The target was a Knr4/Smi1-like domain-containing protein from Pseudomonadota.

Target sequence: MNSELIKYLHSVYPELPIDLGYMKGYSDEEIGKIEHLYDIKVKDQLYDFLTSIGRCSGGLFGDDPLFFYRNGQTVRGNILYQDALRDELPSIQEYNLRKQKALFISVESYTQYFFLLTESDDPNRVYQYDENEETIEATDWDLKNYLRYIVNVYTRNYKIKAPFNESGELIII

The starting design was a 64-residue minibinder: SRRRRDEIIDIALEALDARLDRAIENGADADNEDELLEALVDIIRDIRRARRSSGSIEALREAL

The target's site was largely helical. It combined a hydrophobic surface (L37, I79, L80, Y81, I173) with basic residues (K33, R76, R98) and acidic ones (D83, D87, E88, E131), and the binder faced it with two helices. All structures and binding outcomes here were computed, and none was measured. The starting design served as the first lead.

## Mutant 1

The I9D/L40M/R48N/R51K mutant was predicted to lose much of its affinity. No reliable bound arrangement emerged. In the current lead, binder I9 lay against target L80, Y81 and A84, while binder R48 and R51 formed salt bridges with target D83. Placing a charge on that hydrophobic patch and weakening the acid pairing were both plausible costs.

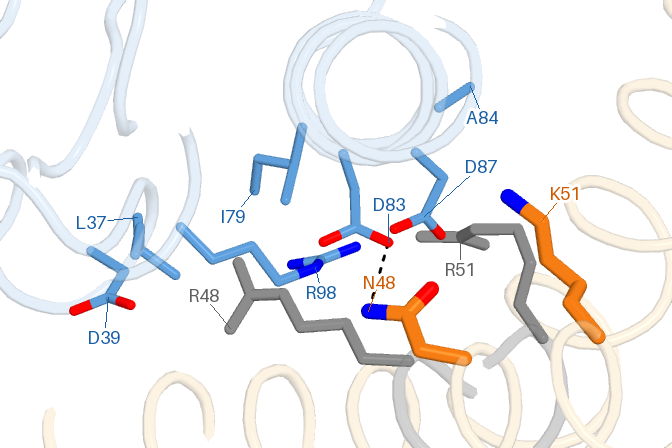
R48N and R51K near target D83 and D87, with old side chains gray, new ones orange and target residues blue. Dashes in these pictures mark polar contacts in a single prediction; the description keeps to bonds found in a majority of the models.

## Mutant 2

When introduced into the binder, I9N/L37M severely impaired predicted binding. Binder M37 kept the leucine's contacts with target K33 and L37, but N9, on the first helix, only grazed target L80, Y81 and A84. A polar amide probably suited that greasy surface poorly.

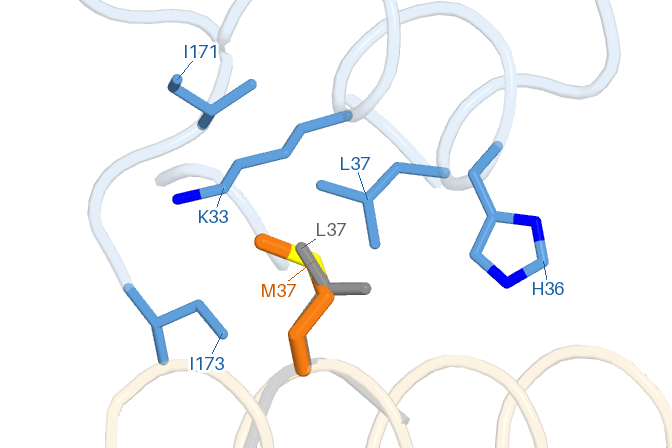
L37M beside target K33, H36 and L37.

## Mutant 3

For R2N/R5S/L16F/R52E, the computed call was much worse. Binder R5 had bridged target E88 and E131 and hydrogen-bonded to Y113, whereas serine managed only a hydrogen bond to E88. Binder F16 lost contact with target L80, and E52 traded a salt bridge with target D87 for one with R98. The new pairing apparently could not cover the losses.

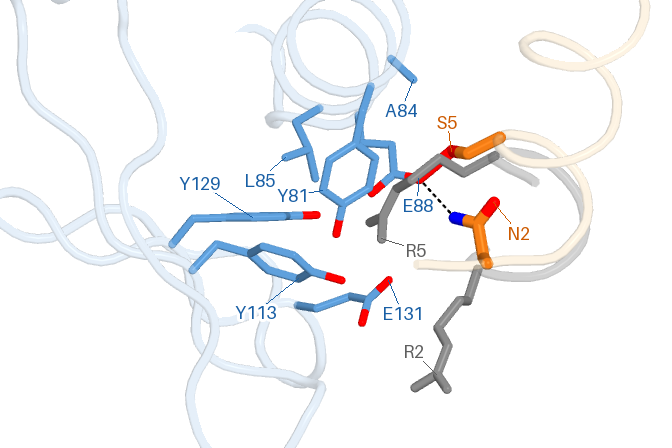
R5S and R2N with target E88, Y113 and E131.

## Mutant 4

Put simply, L36Y/R51Y was expected to make the binder stick far less tightly. On the second helix, Y36 shifted from target I173 to I172. Binder Y51 rested against target D87 but, being uncharged, lost the arginine's salt bridges to D83 and D87. Either change could have contributed.

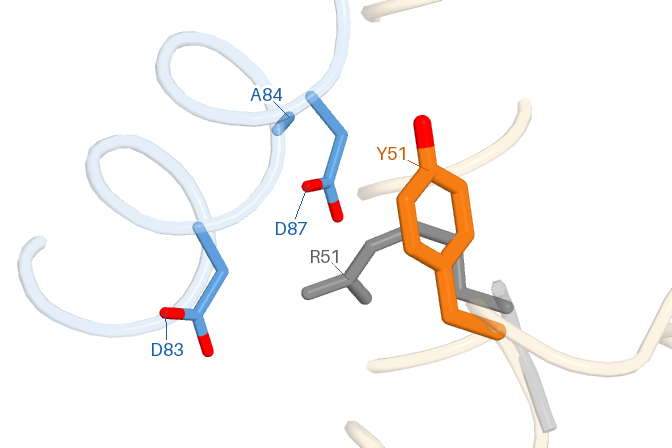
R51Y near target D83, A84 and D87.

## Mutant 5

Modelling placed L36V/R52P far below the current lead. The complex could not be modelled with confidence. Binder L36 had reached target I173, and R52 had paired with target D87. Valine has less reach, while proline removes the charge and tends to disrupt a helix.

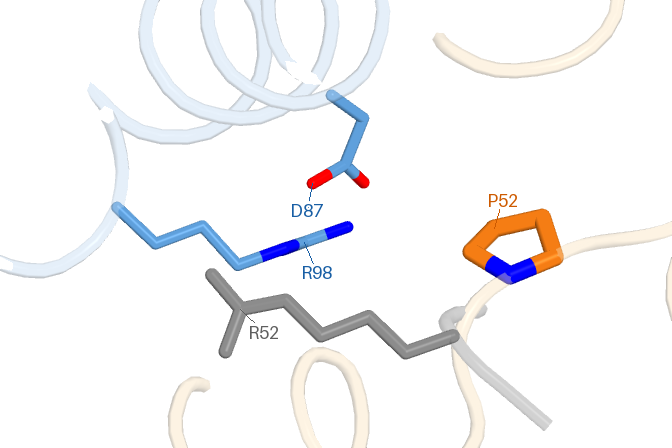
R52P laid onto the earlier design's pose, near target D87 and R98.

## Mutant 6

The I9Y/E38Q mutant was predicted to be less able to bind. Binder Y9 still met target L80 and Y81 but contacted G77 in place of A84, suggesting that the larger ring sat differently in the patch. Binder position 38 had no consistent contact before or after.

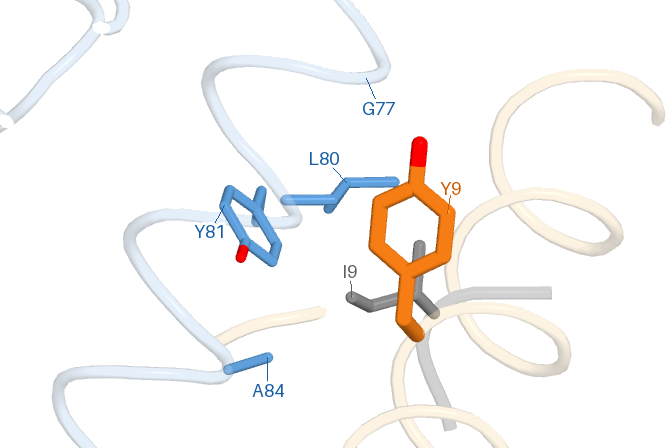
I9Y among target G77, L80, Y81 and A84.

## Mutant 7

A large loss of affinity was predicted for I9V/L16D. No dependable pose was found. Valine only trimmed binder position 9, but aspartate put a charge where binder L16 had covered target L80 and R76. Even with an arginine nearby, losing that nonpolar cover seemed the likelier problem.

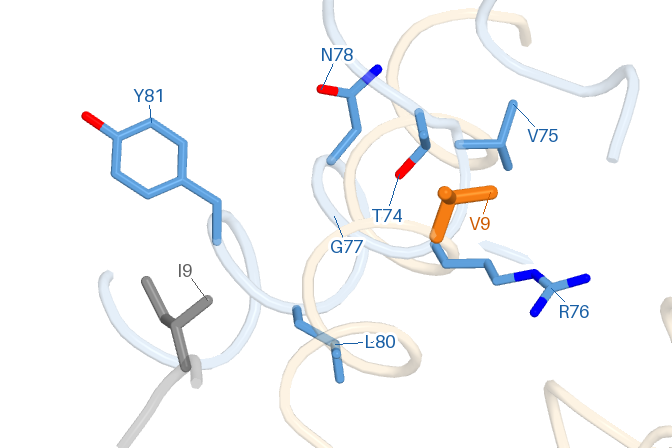
I9V laid onto the earlier design's pose, near target G77, L80 and Y81.

## Mutant 8

Introducing A12G/D17N had essentially no effect on predicted binding. Binder G12 gave up most of the alanine's contact with target L80, and N17 replaced a salt bridge to target R76 with a hydrogen bond. Neither the methyl group nor the charge appeared essential, although opposing effects could have cancelled.

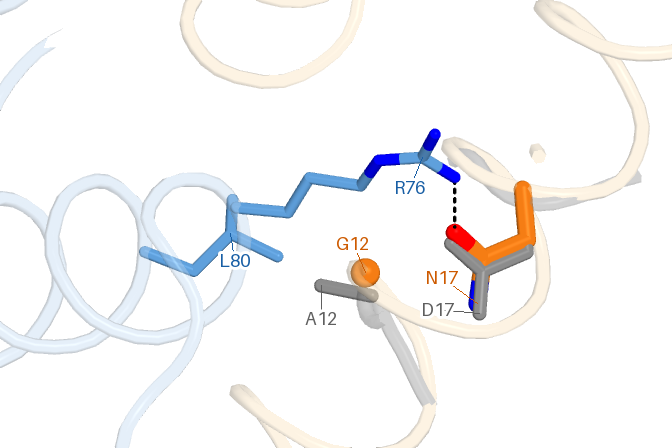
D17N and A12G beside target R76 and L80.

## Mutant 9

The prediction for R2K/L13F/E38A/R48Q came out worse. Binder F13 kept target R76 and L80 and added G77, while positions 2 and 38 contributed little either way. Binder Q48 hydrogen-bonded to target D83 but lost the salt bridge and a hydrogen bond to the backbone of target L37, a possible source of the decline.

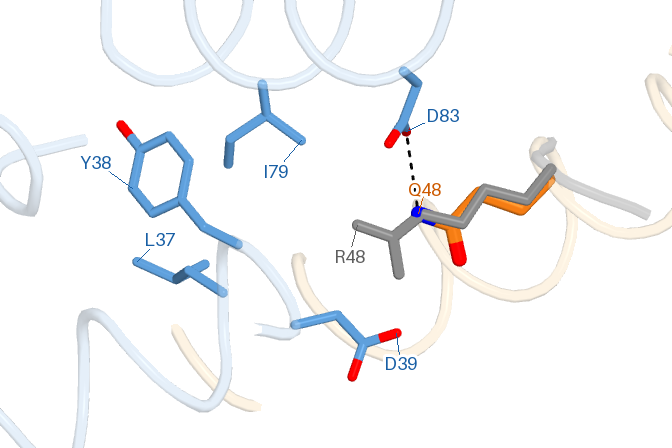
R48Q near target L37, I79 and D83.

## Mutant 10

In short, I9V/D17N/L37V/I44V made the modelled binder stick more tightly. Binder V9 kept target L80 and Y81 while releasing A84, V37 kept target L37 while releasing K33, and V44 still met target I79. Binder N17 hydrogen-bonded to target R76. Elsewhere, binder E38 gained contact with target H36, and R48 lost its backbone hydrogen bond.

Smaller hydrophobic side chains may have let the helices settle better, but no single substitution could be credited. The tolerance of V9 here also pointed to L16D as the trouble in mutant 7. All four substitutions were carried forward as the current lead.

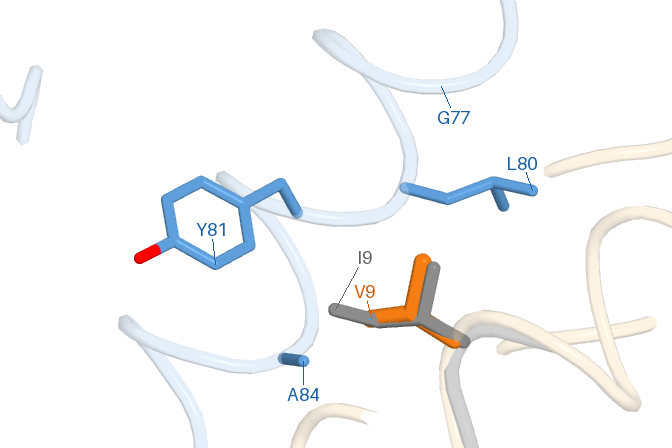
I9V with target L80, Y81 and A84.

## Mutant 11

Computed binding put L40I/R51Q about level with the current lead. Binder I40 kept target I173 and exchanged target L37 for R76. Binder Q51 lost the salt bridges to target D83 and D87, so that charge was apparently dispensable in this combination. Neither substitution was kept.

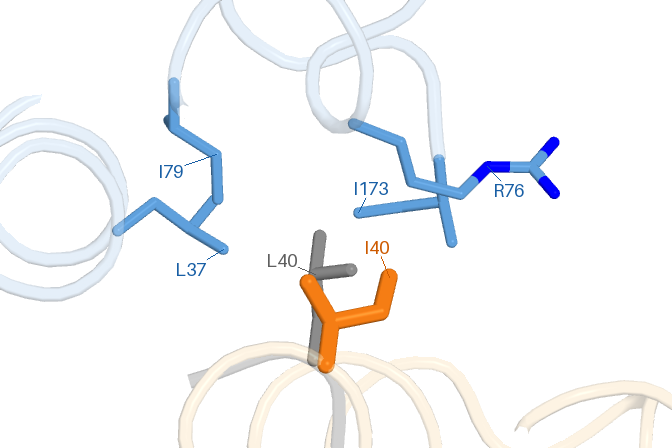
L40I among target L37, R76, I79 and I173.

## Mutant 12

The R5E/D34S/E38D/R52F mutant was expected to be far less able to bind. Binder E5 put a negative charge beside target E88 and E131, turning attraction into likely repulsion. Binder F52 touched target D87 without a salt bridge, while V9 and R48 also lost their main interactions. Binder D38 kept a hydrogen bond to target H36, and S34 made no lasting contact.

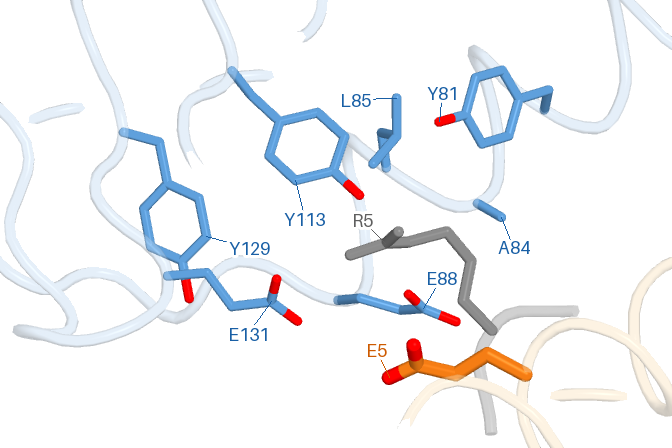
R5E near target E88, Y113 and E131.

## Mutant 13

The R2E/E33K/V41L/R48M mutant was predicted to lose affinity sharply. Its placement on the target was uncertain. In the current lead, binder E33 paired with target K33 and binder R48 with target D83, and these substitutions removed both charge matches. Leucine also added bulk where binder V41 met target H36 and L37.

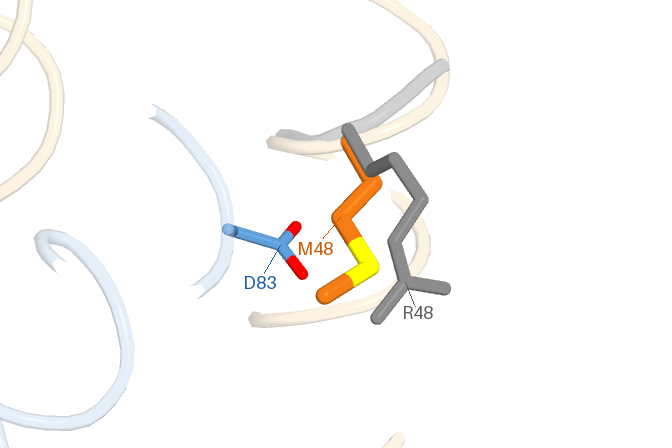
R48M laid onto the earlier design's pose, beside target D83.

## Mutant 14

Once introduced, R2M/R5Q/E38R/R48Q greatly impaired modelled binding. Binder M2 gained contacts with target Y81, Y113 and E131, but R38 lost target H36. Binder Q5 and Q48 still touched target E88 and D83, respectively, without salt bridges. Touching these acids was probably no substitute for complementing their charge.

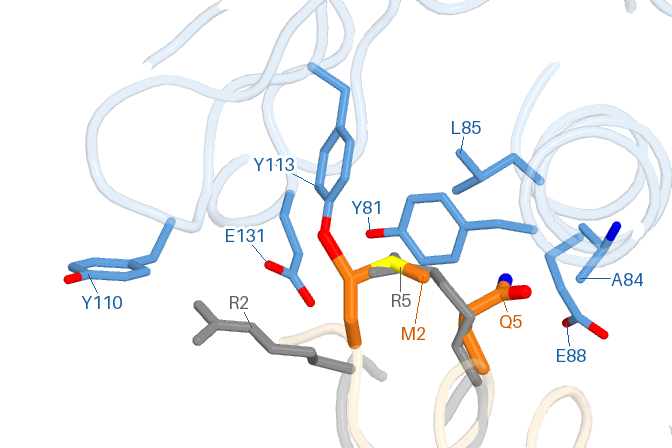
R5Q and R2M with target Y81, E88, Y113 and E131.

## Mutant 15

For A28V/L40I, the computed call was better. Binder position 28 lay in a loop and had no persistent target contact before or after, while I40 kept target I173 and released target L37. The contacts did not explain the gain. L40I had also appeared in mutant 11, with a different partner and no net gain, so its own effect remained unresolved. Both substitutions joined the current lead.

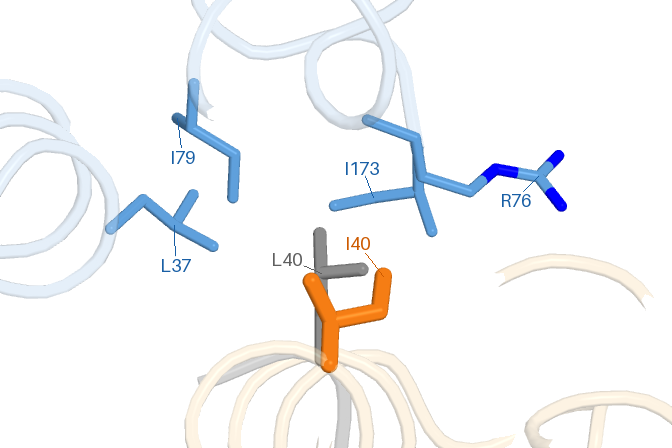
L40I near target L37, I79 and I173.

## Mutant 16

Simply put, V9I/N17D/V41T/R52L was predicted to loosen the binder's grip. The first two substitutions restored starting residues: binder I9 regained target A84 but lost L80, and D17 recovered its salt bridge to target R76. Polar T41 lost target L37 and only brushed H36, while binder L52 could not pair with target D87. Binder R48 switched from target D83 to D87. These losses may have outweighed the recovered contacts.

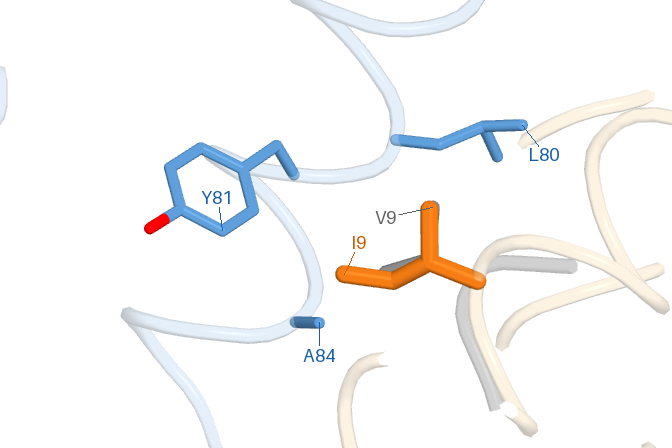
V9I beside target L80, Y81 and A84.

## Mutant 17

The prediction ranked L16M/R48P far below the current lead. Binder M16 preserved the contacts with target R76 and L80, whereas P48 lost the salt bridge to target D83. Proline within the second helix was the stronger suspect, since it also lacks the backbone hydrogen that a helix relies on.

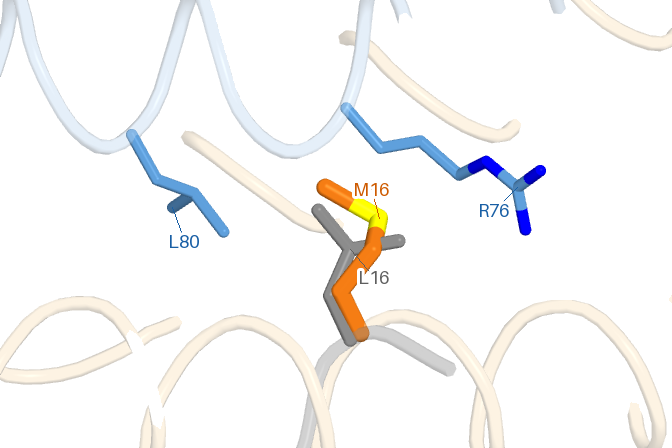
L16M with target R76 and L80.

## Mutant 18

The R2H/L16W/E33V/L36I mutant was computed to be much less able to bind. Binder H2 gained hydrogen bonds to target E131 and the Y110 backbone, and W16 added target I79. However, binder V33 lost the salt bridge to target K33, I36 scarcely reached target I173, and binder E38 no longer lay against target H36. Gains on the first helix seemingly failed to offset losses on the second.

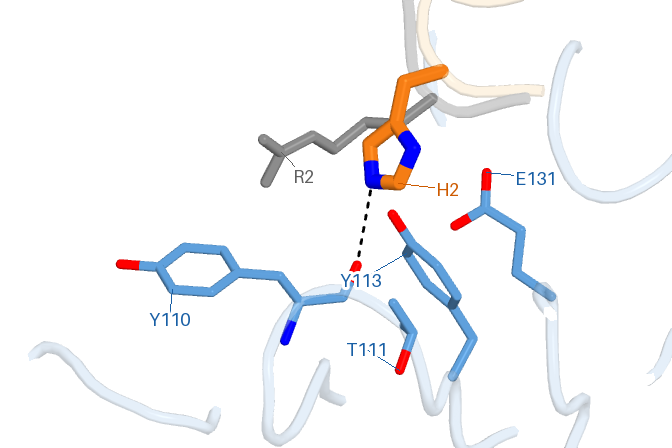
R2H near target Y110, Y113 and E131.

## The final design

The best design was mutant 15, carrying I9V/D17N/A28V/L37V/L40I/I44V relative to the start. It was predicted to bind far better than the starting design, with a confidently modelled interface.

Final sequence: SRRRRDEIVDIALEALNARLDRAIENGVDADNEDELVEAIVDIVRDIRRARRSSGSIEALREAL

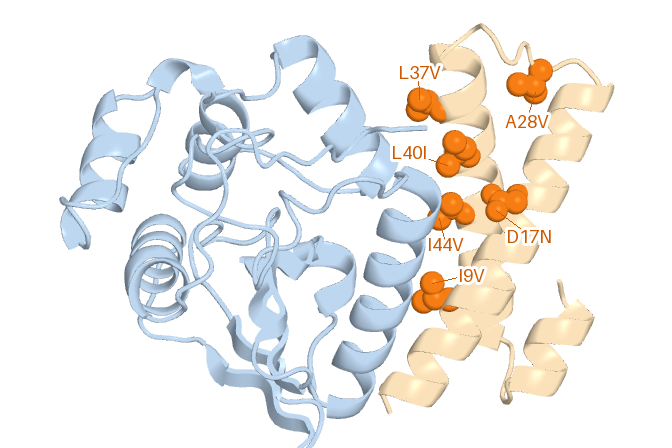
The final complex, with the target pale blue, the binder pale orange and side chains that differ from the start as orange spheres.

Because substitutions always came in groups, the preferences at individual positions were inferences. The predictions favored aliphatic side chains over the target's hydrophobic surface. On the first helix, binder V9, L13 and L16 covered target L80 and its neighbors. On the second, binder L36 and I40 met target I173, V37 and V41 met target L37, and V44 met target I79.

Around this core, the predictions favored binder R5 against target E88 and E131, R48 against D83, and R52 against D87. Every mutant that replaced one of these arginines fared worse, whereas R51 appeared more negotiable. Binder E33 complemented target K33, and a neutral N17 sufficed for target R76.

The predictions disfavored polar or charged residues at binder positions 9 and 16, aromatic replacements in the hydrophobic core, changes to L36, acidic residues facing the target's acids, and proline in the second helix. They favored a compact hydrophobic fit with complementary charges around it over simply adding contacts.